# Minibinder substitutions against an acyl-CoA thioesterase

The target was an acyl-CoA thioesterase from Betaproteobacteria.

Target sequence: MSTPKLKHIYELMITFGDCDPAGIVFYPNFYRFIDRTFHDWLRVWGSHDALASRVDGLALGLIDSGAQFHHVVRDGDKLRIELYTTDWRNKTFKLEYRAFIEETLCLTAFEVRGLFQLFNGQVKAAEISALKKLIDP

Starting binder: SEEFERNLARQLKITAKYYSADEVIEILAGPIDFADAESLRKVIERLEAADGDYSELIAKLKAILAEKEAQ

Predicted structure:
């Protein structure tokens, strides 16, 4: 069992358009925010596509995702999203996200991702040790 | 590349808002290790030009740069 390791911090301002009529963030938008956090992390290596290509991949594909909501988030809030890695397995790794307003934990979420490559004209999951050495040495 | 250098410098500054210089180095070890000597030098230059005091972080990055240049 590995302890989650913080890899990236993404900050954003919540605006009126992110919210439902009650003035609270419409929950699907949290998935957009964690996806932006993931891609902002990969910008350090250029882009998702650039990183995937460096390890002979088509994509760091999403296998599973989920979220728990702990505190409402409203128009004007400054949200800080922390990205962690926790579970490097043979063909998958896990991302955990924690979103805060100042010190208040608002959301926890996870993604499980794999590296997908082309083998003989078919897309298949690949071993991820090369990816791990590059982005989590 | 300039995009890589800009992005890493930005993330170093953001992370330094919340964590010590030693912790920042550990958190961002992947991108720092990935950077070649030229890119890391340019990232350091961006931190030196930035508003705020990053002196301890810069000192640690310069030590890493020296190791990269010795190879």
């Amino acid at each position: 069992m590995s302890t989650p390791k913080l890899k990236h911090i993404y900050e954003l301002m919540i605006t009126f358009g992110d919210c439902d009529p009650a003035g609270i963030v419409f929950y699907p938008n949290f998935y957009r925010f964690i996806d932006r956090t993931f891609h902002d992390w990969l910008r350090v290596w250029g882009s998702h596509d650039a990183l995937a290509s460096r390890v002979d991949g088509l994509a760091l594909g999403l296998i599973d995702s989920g979220a728990q909501f702990h505190h409402v988030v409203r128009d004007g809030d400054k949200l800080r999203i922390e990205l962690y890695t926790t579970d490097w397995r043979n063909k998958t790794f896990k991302l955990e996200y924690r979103a805060f307003i100042e010190e208040t934990l608002c959301l926890t979420a996870f993604e499980v991702r794999g590296l997908f490559q082309l083998f003989n004209g078919q897309v298949k999951a690949a071993e991820i040790s090369a990816l791990k050495k590059l982005i989590d040495p | 590349s300039e995009e890589f250098e800009r992005n890493l410098a930005r993330q170093l500054k953001i992370t330094a808002k919340y964590y010590s210089a030693d912790e920042v180095i550990e958190i961002l070890a992947g991108p720092i290790d990935f950077a070649d000597a030229e890119s890391l030098r340019k990232v350091i230059e961006r931190l030196e030009a930035a508003d705020g005091d990053y002196s301890e972080l810069i000192a640690k990055l310069k030590a890493i740069l020296a190791e990269k240049e010795a190879q």

Every structure and binding outcome here is a computed prediction, not a measurement.

## Binder helices 1 and 2

For the first candidate, E3H with R10Y, the predicted change in binding was a decrease. Both substitutions removed a charge from helix 1. Neither this candidate nor the starting binder docked convincingly, so there were no contacts to explain the difference. The starting binder remained the parent sequence.

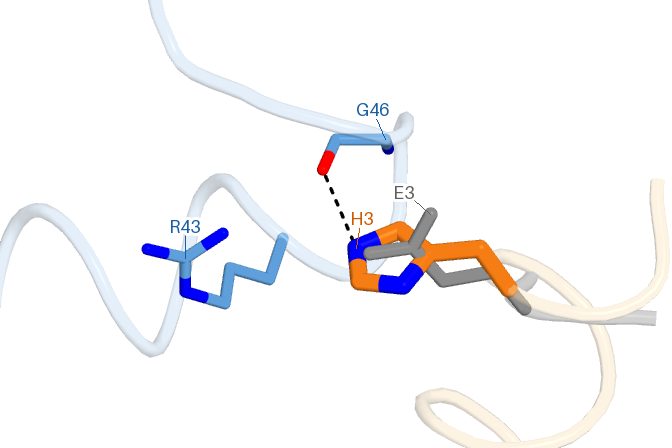
E3H near target R43 and G46, with the old side chain in gray, the new one in orange and target residues in blue. Each close-up shows one of several predicted models, with close polar atoms joined by dashes; the text goes by what most predictions agree on, which may be fewer bonds.

T15H with P31T was predicted to be affinity-reducing. It put an imidazole ring on helix 1 and replaced a rigid proline on helix 2. The binding mode was still uncertain, so the loss had no structural explanation, and both substitutions were dropped.

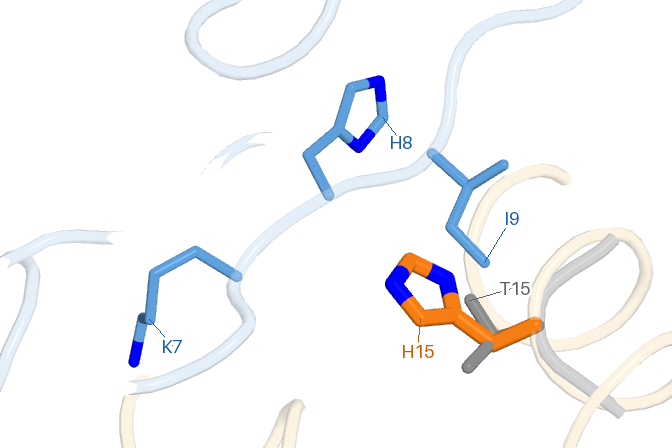
T15H with target K7, H8 and I9.

The binder was next changed by I27V and F34Y, both on helix 2. What followed for predicted binding was a large enhancement, and a well-defined pose appeared. Binder V27 rested against target L6 and K7, while binder Y34 lay against target W45 and L134 and hydrogen-bonded to target R54. Tyrosine adds a hydroxyl that phenylalanine lacks, which may have helped anchor the helix, although the two substitutions were not tested separately. This candidate became the parent sequence.

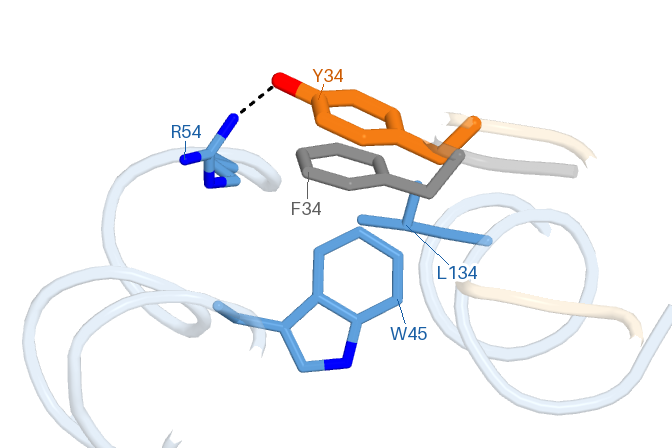
F34Y with target W45, R54 and L134.

K13E with V27R amounted to a major downgrade in predicted binding. Binder position 13, on helix 1, had no lasting target contact with either charge. R27 still met target L6 and formed a backbone hydrogen bond to target K7, but lost valine's packing against that lysine. A long, positive side chain may have been a poor match beside a leucine and another positive residue. The pair was discarded.

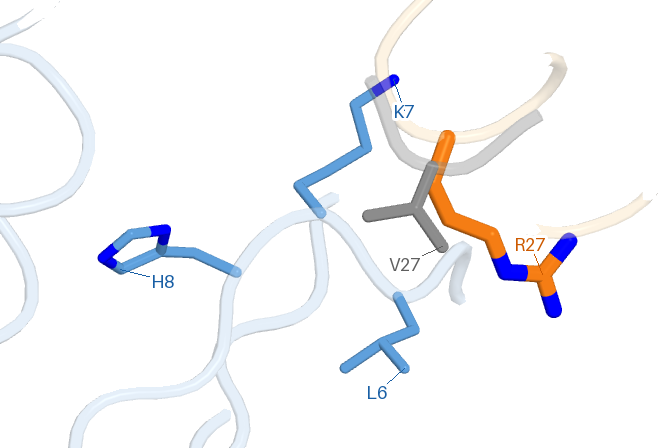
V27R with target L6, K7 and H8.

## Helix 1 and the target's D40 to V44

For N7D with G30N, the computed change in binding was a steep decrease, and no reliable pose remained. In the parent sequence, binder N7 had packed against target R43 and V44 and hydrogen-bonded to the R43 backbone. Aspartate is similar in shape but cannot donate a side-chain hydrogen bond. Binder G30 had lain just within reach of target W45, L134 and P137, where an added side chain might have been awkward. Either could have caused the loss, and neither was kept.

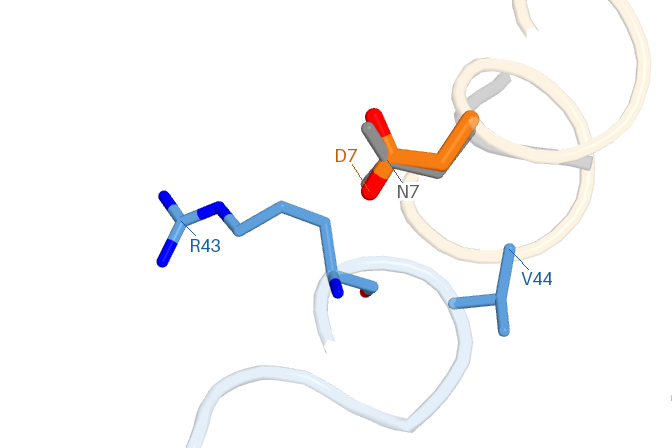
N7D beside target R43 and V44.

N7Q with V27I was classed as affinity-enhancing in the model. The longer Q7 kept the packing on target R43 and V44 but gave up the backbone hydrogen bond. I27, the starting residue restored, met target L6 and K7 as valine had. Its extra carbon may have filled that spot better, but the contacts showed no clear source for the gain. Both substitutions entered the parent sequence.

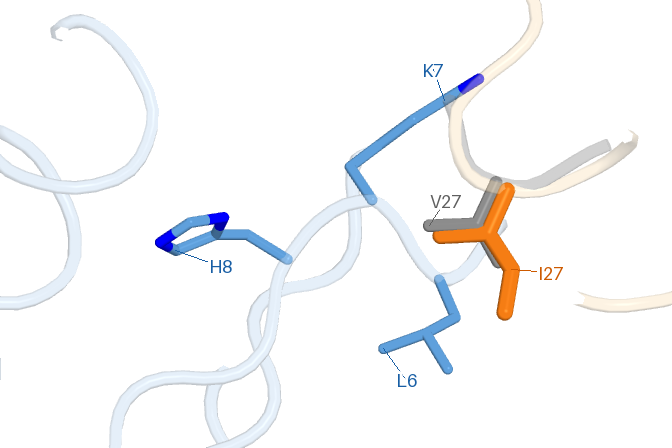
V27I against target L6, K7 and H8.

Helix 1 was then changed by F4Y and R10K, and modelled binding was strongly impaired. Binder Y4 still packed on target V44, and binder K10 kept the salt bridge to target D40. Nearby, binder Q11 traded its hydrogen bond to the target D40 backbone for one to target H8. These conservative substitutions may have shifted how the helix sat, though the small change in contacts did not fully explain the loss. The parent sequence was retained.

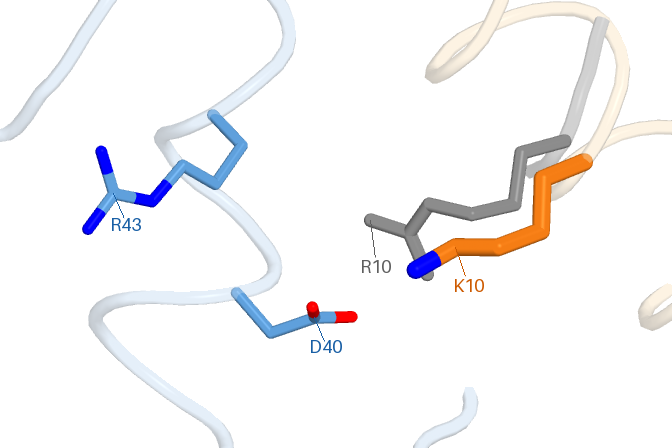
R10K with target D40 and R43.

L8A with L28Y was a large downgrade to predicted binding and left the pose unresolved. Binder L8 had only grazed target V44, and binder L28, on helix 2, had only grazed target K7. Such light contacts did not account for the result. Shrinking one leucine and enlarging the other might have disturbed the binder's own packing. Both leucines stayed.

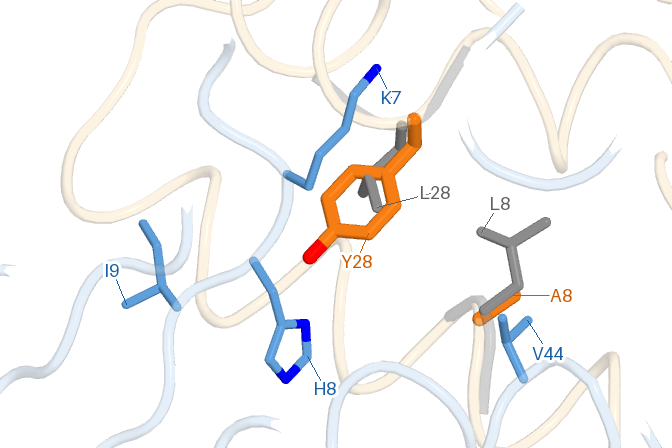
L28Y and L8A laid onto the parent sequence's pose, with target K7, H8, I9 and V44.

## Helix 2 and the target's W45 and R54

The predicted change for L8I with Y34Q was a large decrease in binding, with no dependable pose. Isoleucine brought branching close to the backbone at the binder's light contact with target V44. Glutamine removed the ring that had covered target W45 and L134. It could in principle still have hydrogen-bonded to target R54, so polarity at position 34 was evidently not enough to hold this candidate in place. It was set aside.

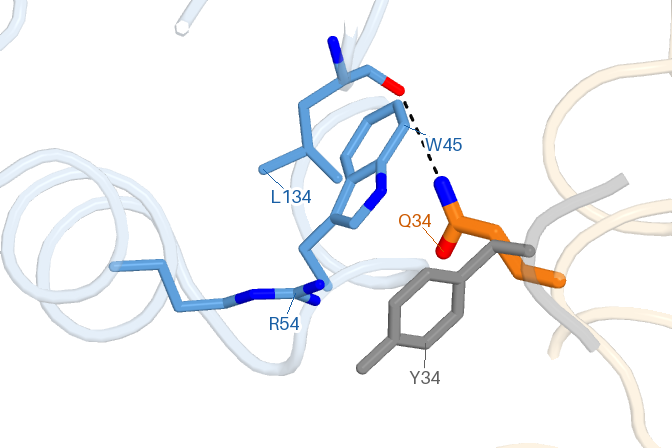
Y34Q with target W45, R54 and L134.

P31E with Y34M was predicted to be strongly affinity-reducing, and again the binder did not dock convincingly. Binder P31 had sat on target V44 and W45, a nonpolar surface likely to disfavor glutamate's charge. Methionine at position 34 offered nonpolar bulk but no good substitute for tyrosine's hydrogen bond to target R54. Both were plausible causes, and the parent sequence stood.

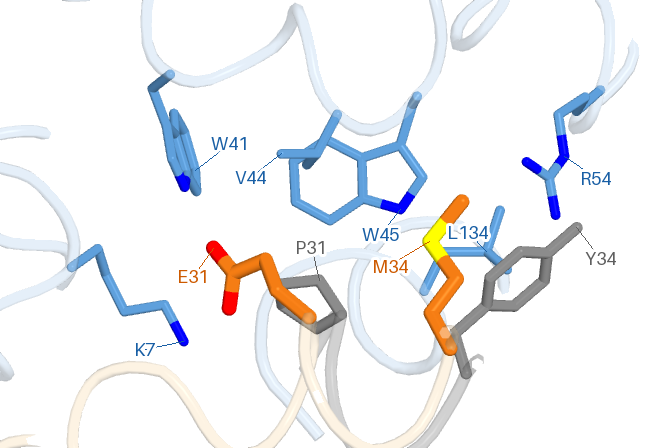
Y34M and P31E with target K7, W41, V44, W45, R54 and L134.

## Helix 1 and the adjoining loop

The binder was changed by Q7N and I14G. What followed for predicted binding was enhancement. N7 regained the hydrogen bond to the target R43 backbone while still packing on target R43 and V44. G14 gave up isoleucine's contacts with target I9 and E11, so that packing appeared dispensable. The restored bond may have helped, but an earlier candidate had improved while losing it, and the credit could not be assigned. Both substitutions were carried forward.

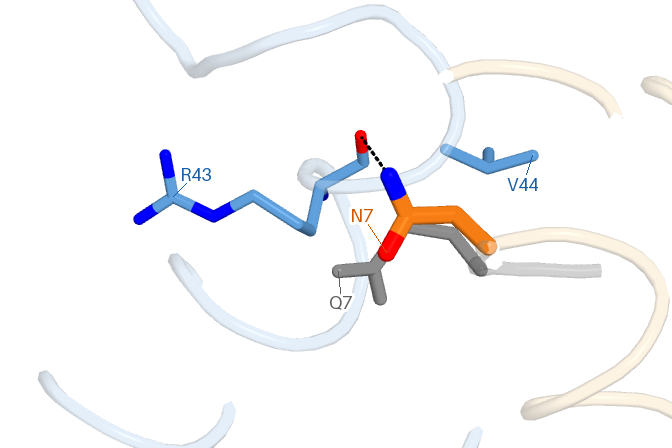
Q7N beside target R43 and V44.

E3P with I27M came out as a major downgrade to computed binding. Binder position 3 lost a marginal contact with target G46, and proline may have altered the start of helix 1. On helix 2, M27 kept the packing on target L6 and K7 and added a backbone hydrogen bond to that lysine. The contacts therefore did not explain the loss, though flexible methionine may have fitted less well than a compact, branched side chain. Neither substitution was adopted.

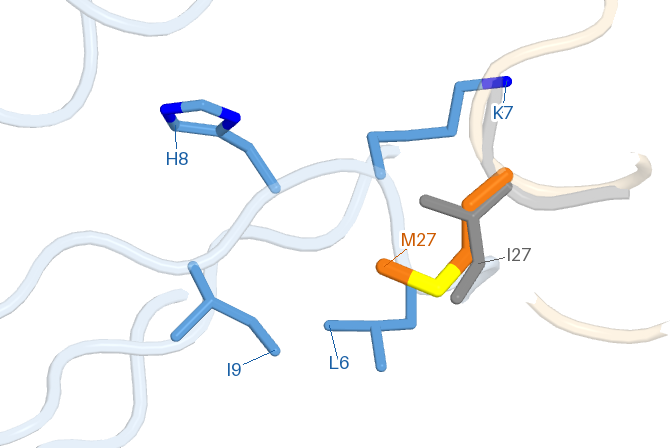
I27M against target L6, K7, H8 and I9.

For F4R with L8M, the predicted change was a sharp decrease in binding. Binder F4 had packed on target V44, with binder L8 at the edge of the same residue. The candidate took a different pose in which neither R4 nor M8 held a target contact. This suggested that the nonpolar pair helped position helix 1, and it was left as it had been.

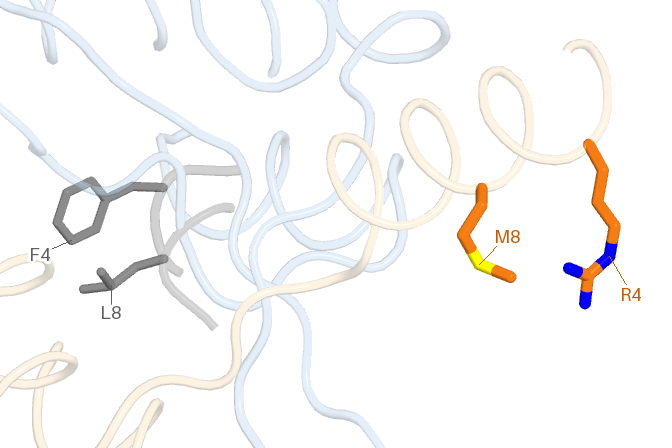
F4R and L8M, with the old binder laid onto the new pose and no target residue close enough to be drawn.

The combination of E3L, Y19R and Y34N was predicted to be affinity-enhancing. L3 made no lasting contact where glutamate had brushed target G46. In the binder's loop, R19 kept tyrosine's packing on target L6, lost that on target I9, and replaced a hydrogen bond to target E82 with a salt bridge. The smaller N34 let go of target L134 but still packed on target W45 and hydrogen-bonded to target R54, so a ring was not essential there. Binder I27 also gained a backbone hydrogen bond to target K7. The new charge pair was a plausible contributor, though it was not isolated. All three substitutions joined the parent sequence.

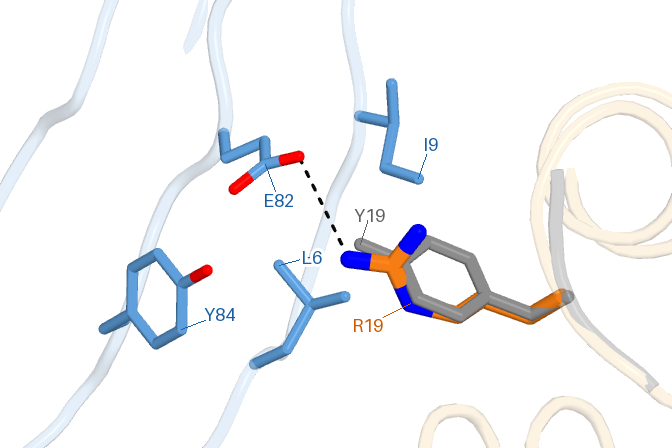
Y19R with target L6, I9, E82 and Y84.

## Both helices, from the target's H8 to P137

The binder was changed by F4Y and D33F, and predicted binding was severely impaired. Y4 still met target V44, while F33 lost aspartate's faint contact with target P137. Binder N34 exchanged its hydrogen bond to target R54 for one to the target L134 backbone. Binder N7 lost its packing on target V44, and binder R19 lost its packing on target L6. The scattered changes suggested a shift across the interface. Both candidates containing F4Y had fared poorly, though each had a second substitution. This one was also dropped.

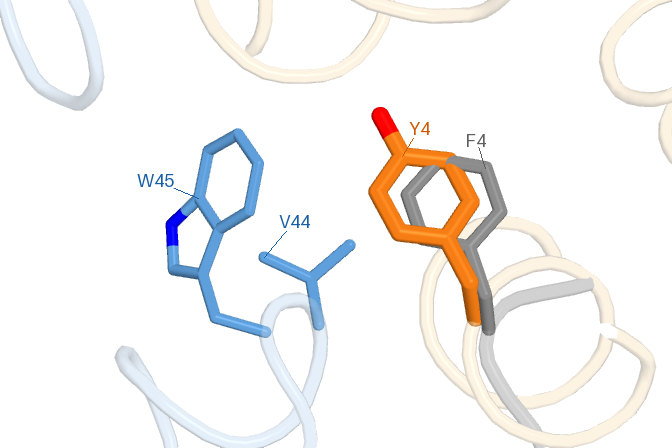
F4Y beside target V44 and W45.

Q11N with G30V was a large downgrade to expected affinity. Binder Q11 had packed on target H8 and hydrogen-bonded to the backbone of target D40 and W41. Asparagine, one carbon shorter, made only glancing contacts, apparently unable to span the gap. V30 packed on target P137, and binder R19 moved from target L6 to I9. Binder L8 lost its packing on target V44, and binder I27 lost its bond to target K7. The parent sequence was unchanged.

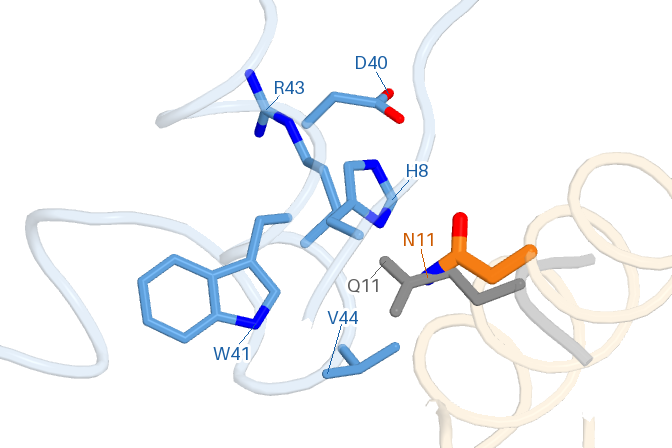
Q11N with target H8, D40, W41, R43 and V44.

For A29F with G30Y, the modelled change in binding was a large decrease. F29 lost alanine's slight contact with target P137, whereas Y30 packed on target W45, L134 and P137, which glycine had only skimmed. However, binder Q11 lost its bond to the target W41 backbone, binder I27 lost its bond to target K7, and binder R19 again moved from target L6 to I9. Added bulk on helix 2 may have displaced the binder, in keeping with the poor results of the asparagine and valine candidates at position 30. Neither ring was kept.

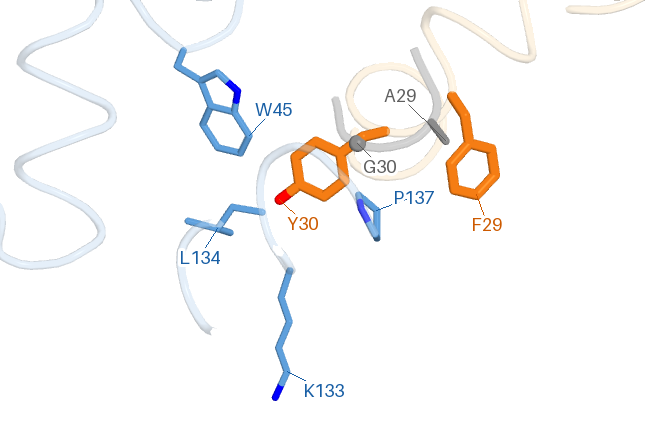
G30Y and A29F with target W45, K133, L134 and P137.

F4M, R10K and I27F together were predicted to be strongly affinity-reducing, and no trustworthy pose emerged. They altered three contacts at once: the binder's ring on target V44, its salt bridge to target D40, and its branched side chain on target L6 and K7. Phenylalanine may have been too bulky at position 27, but the effects could not be separated. The candidate was discarded.

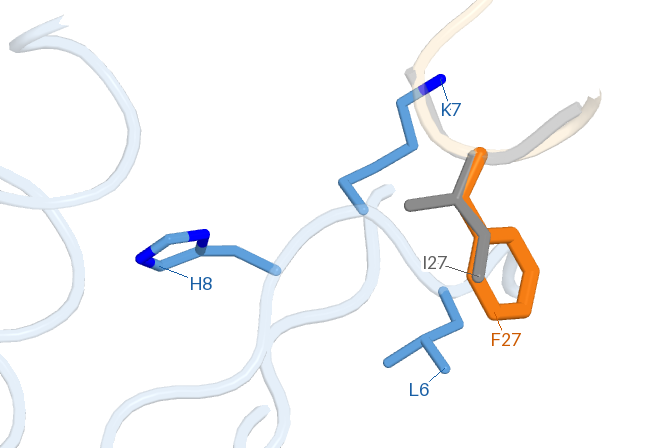
I27F laid onto the parent sequence's pose, with target L6, K7 and H8.

The binder was changed by Q11A and P31I. What followed for predicted binding was a large impairment. A11 lost all of glutamine's contacts, including the hydrogen bonds to the target D40 and W41 backbone, while I31 preserved proline's packing on target V44 and W45. Binder R19 picked up target I9, but three other contacts disappeared: binder L8 with target V44, binder N34 with target W45, and binder I27's bond to target K7. As with Q11N, losing glutamine's reach was a likely factor, although it was not tested alone. Neither substitution was retained.

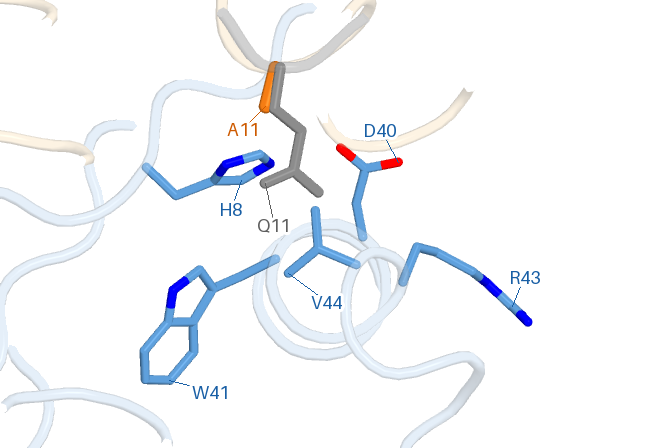
Q11A with target H8, D40, W41, R43 and V44.

## What the target wanted from a binder

The best design was the parent sequence established by E3L, Y19R and Y34N. It differed from the start by E3L, I14G, Y19R and F34N, with a confidently modelled interface and far better predicted binding.

Final binder: SELFERNLARQLKGTAKYRSADEVIEILAGPIDNADAESLRKVIERLEAADGDYSELIAKLKAILAEKEAQ

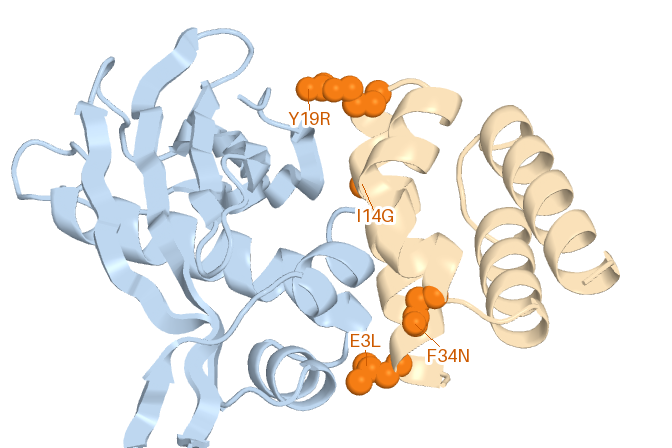
The final complex, with the target in pale blue, the binder in pale orange and side chains that differ from the start as orange spheres.

On helix 1, the predictions favored nonpolar F4 and L8 against target V44, an amide at position 7 beside target R43, and R10 paired with target D40. Position 11 appeared to need glutamine's length to reach the backbone of target D40 and W41. On the target's strands, binder K17 formed a salt bridge with E11 despite lying near the like charge of K78, and binder Y18 packed on I9, E11 and R80 and hydrogen-bonded to E11. Neither was varied. In the loop, the best design paired binder R19 with target E82.

On helix 2, the predictions favored isoleucine or valine at position 27 against target L6 and K7, glycine at 30, and proline at 31 on target V44 and W45. Position 34 did best with a side chain that both touched target W45 and hydrogen-bonded to target R54, as tyrosine and asparagine did.

The predictions disfavored candidates with added bulk at binder positions 28 to 30 or 33, long or aromatic side chains at 27, shorter ones at 11, lysine at 10, glutamine or methionine at 34, or new charges facing target V44 and W45. Because substitutions were always made in combination, these preferences remained inferences. An extra local contact often came with losses elsewhere, so the predictions favored keeping both helices seated together.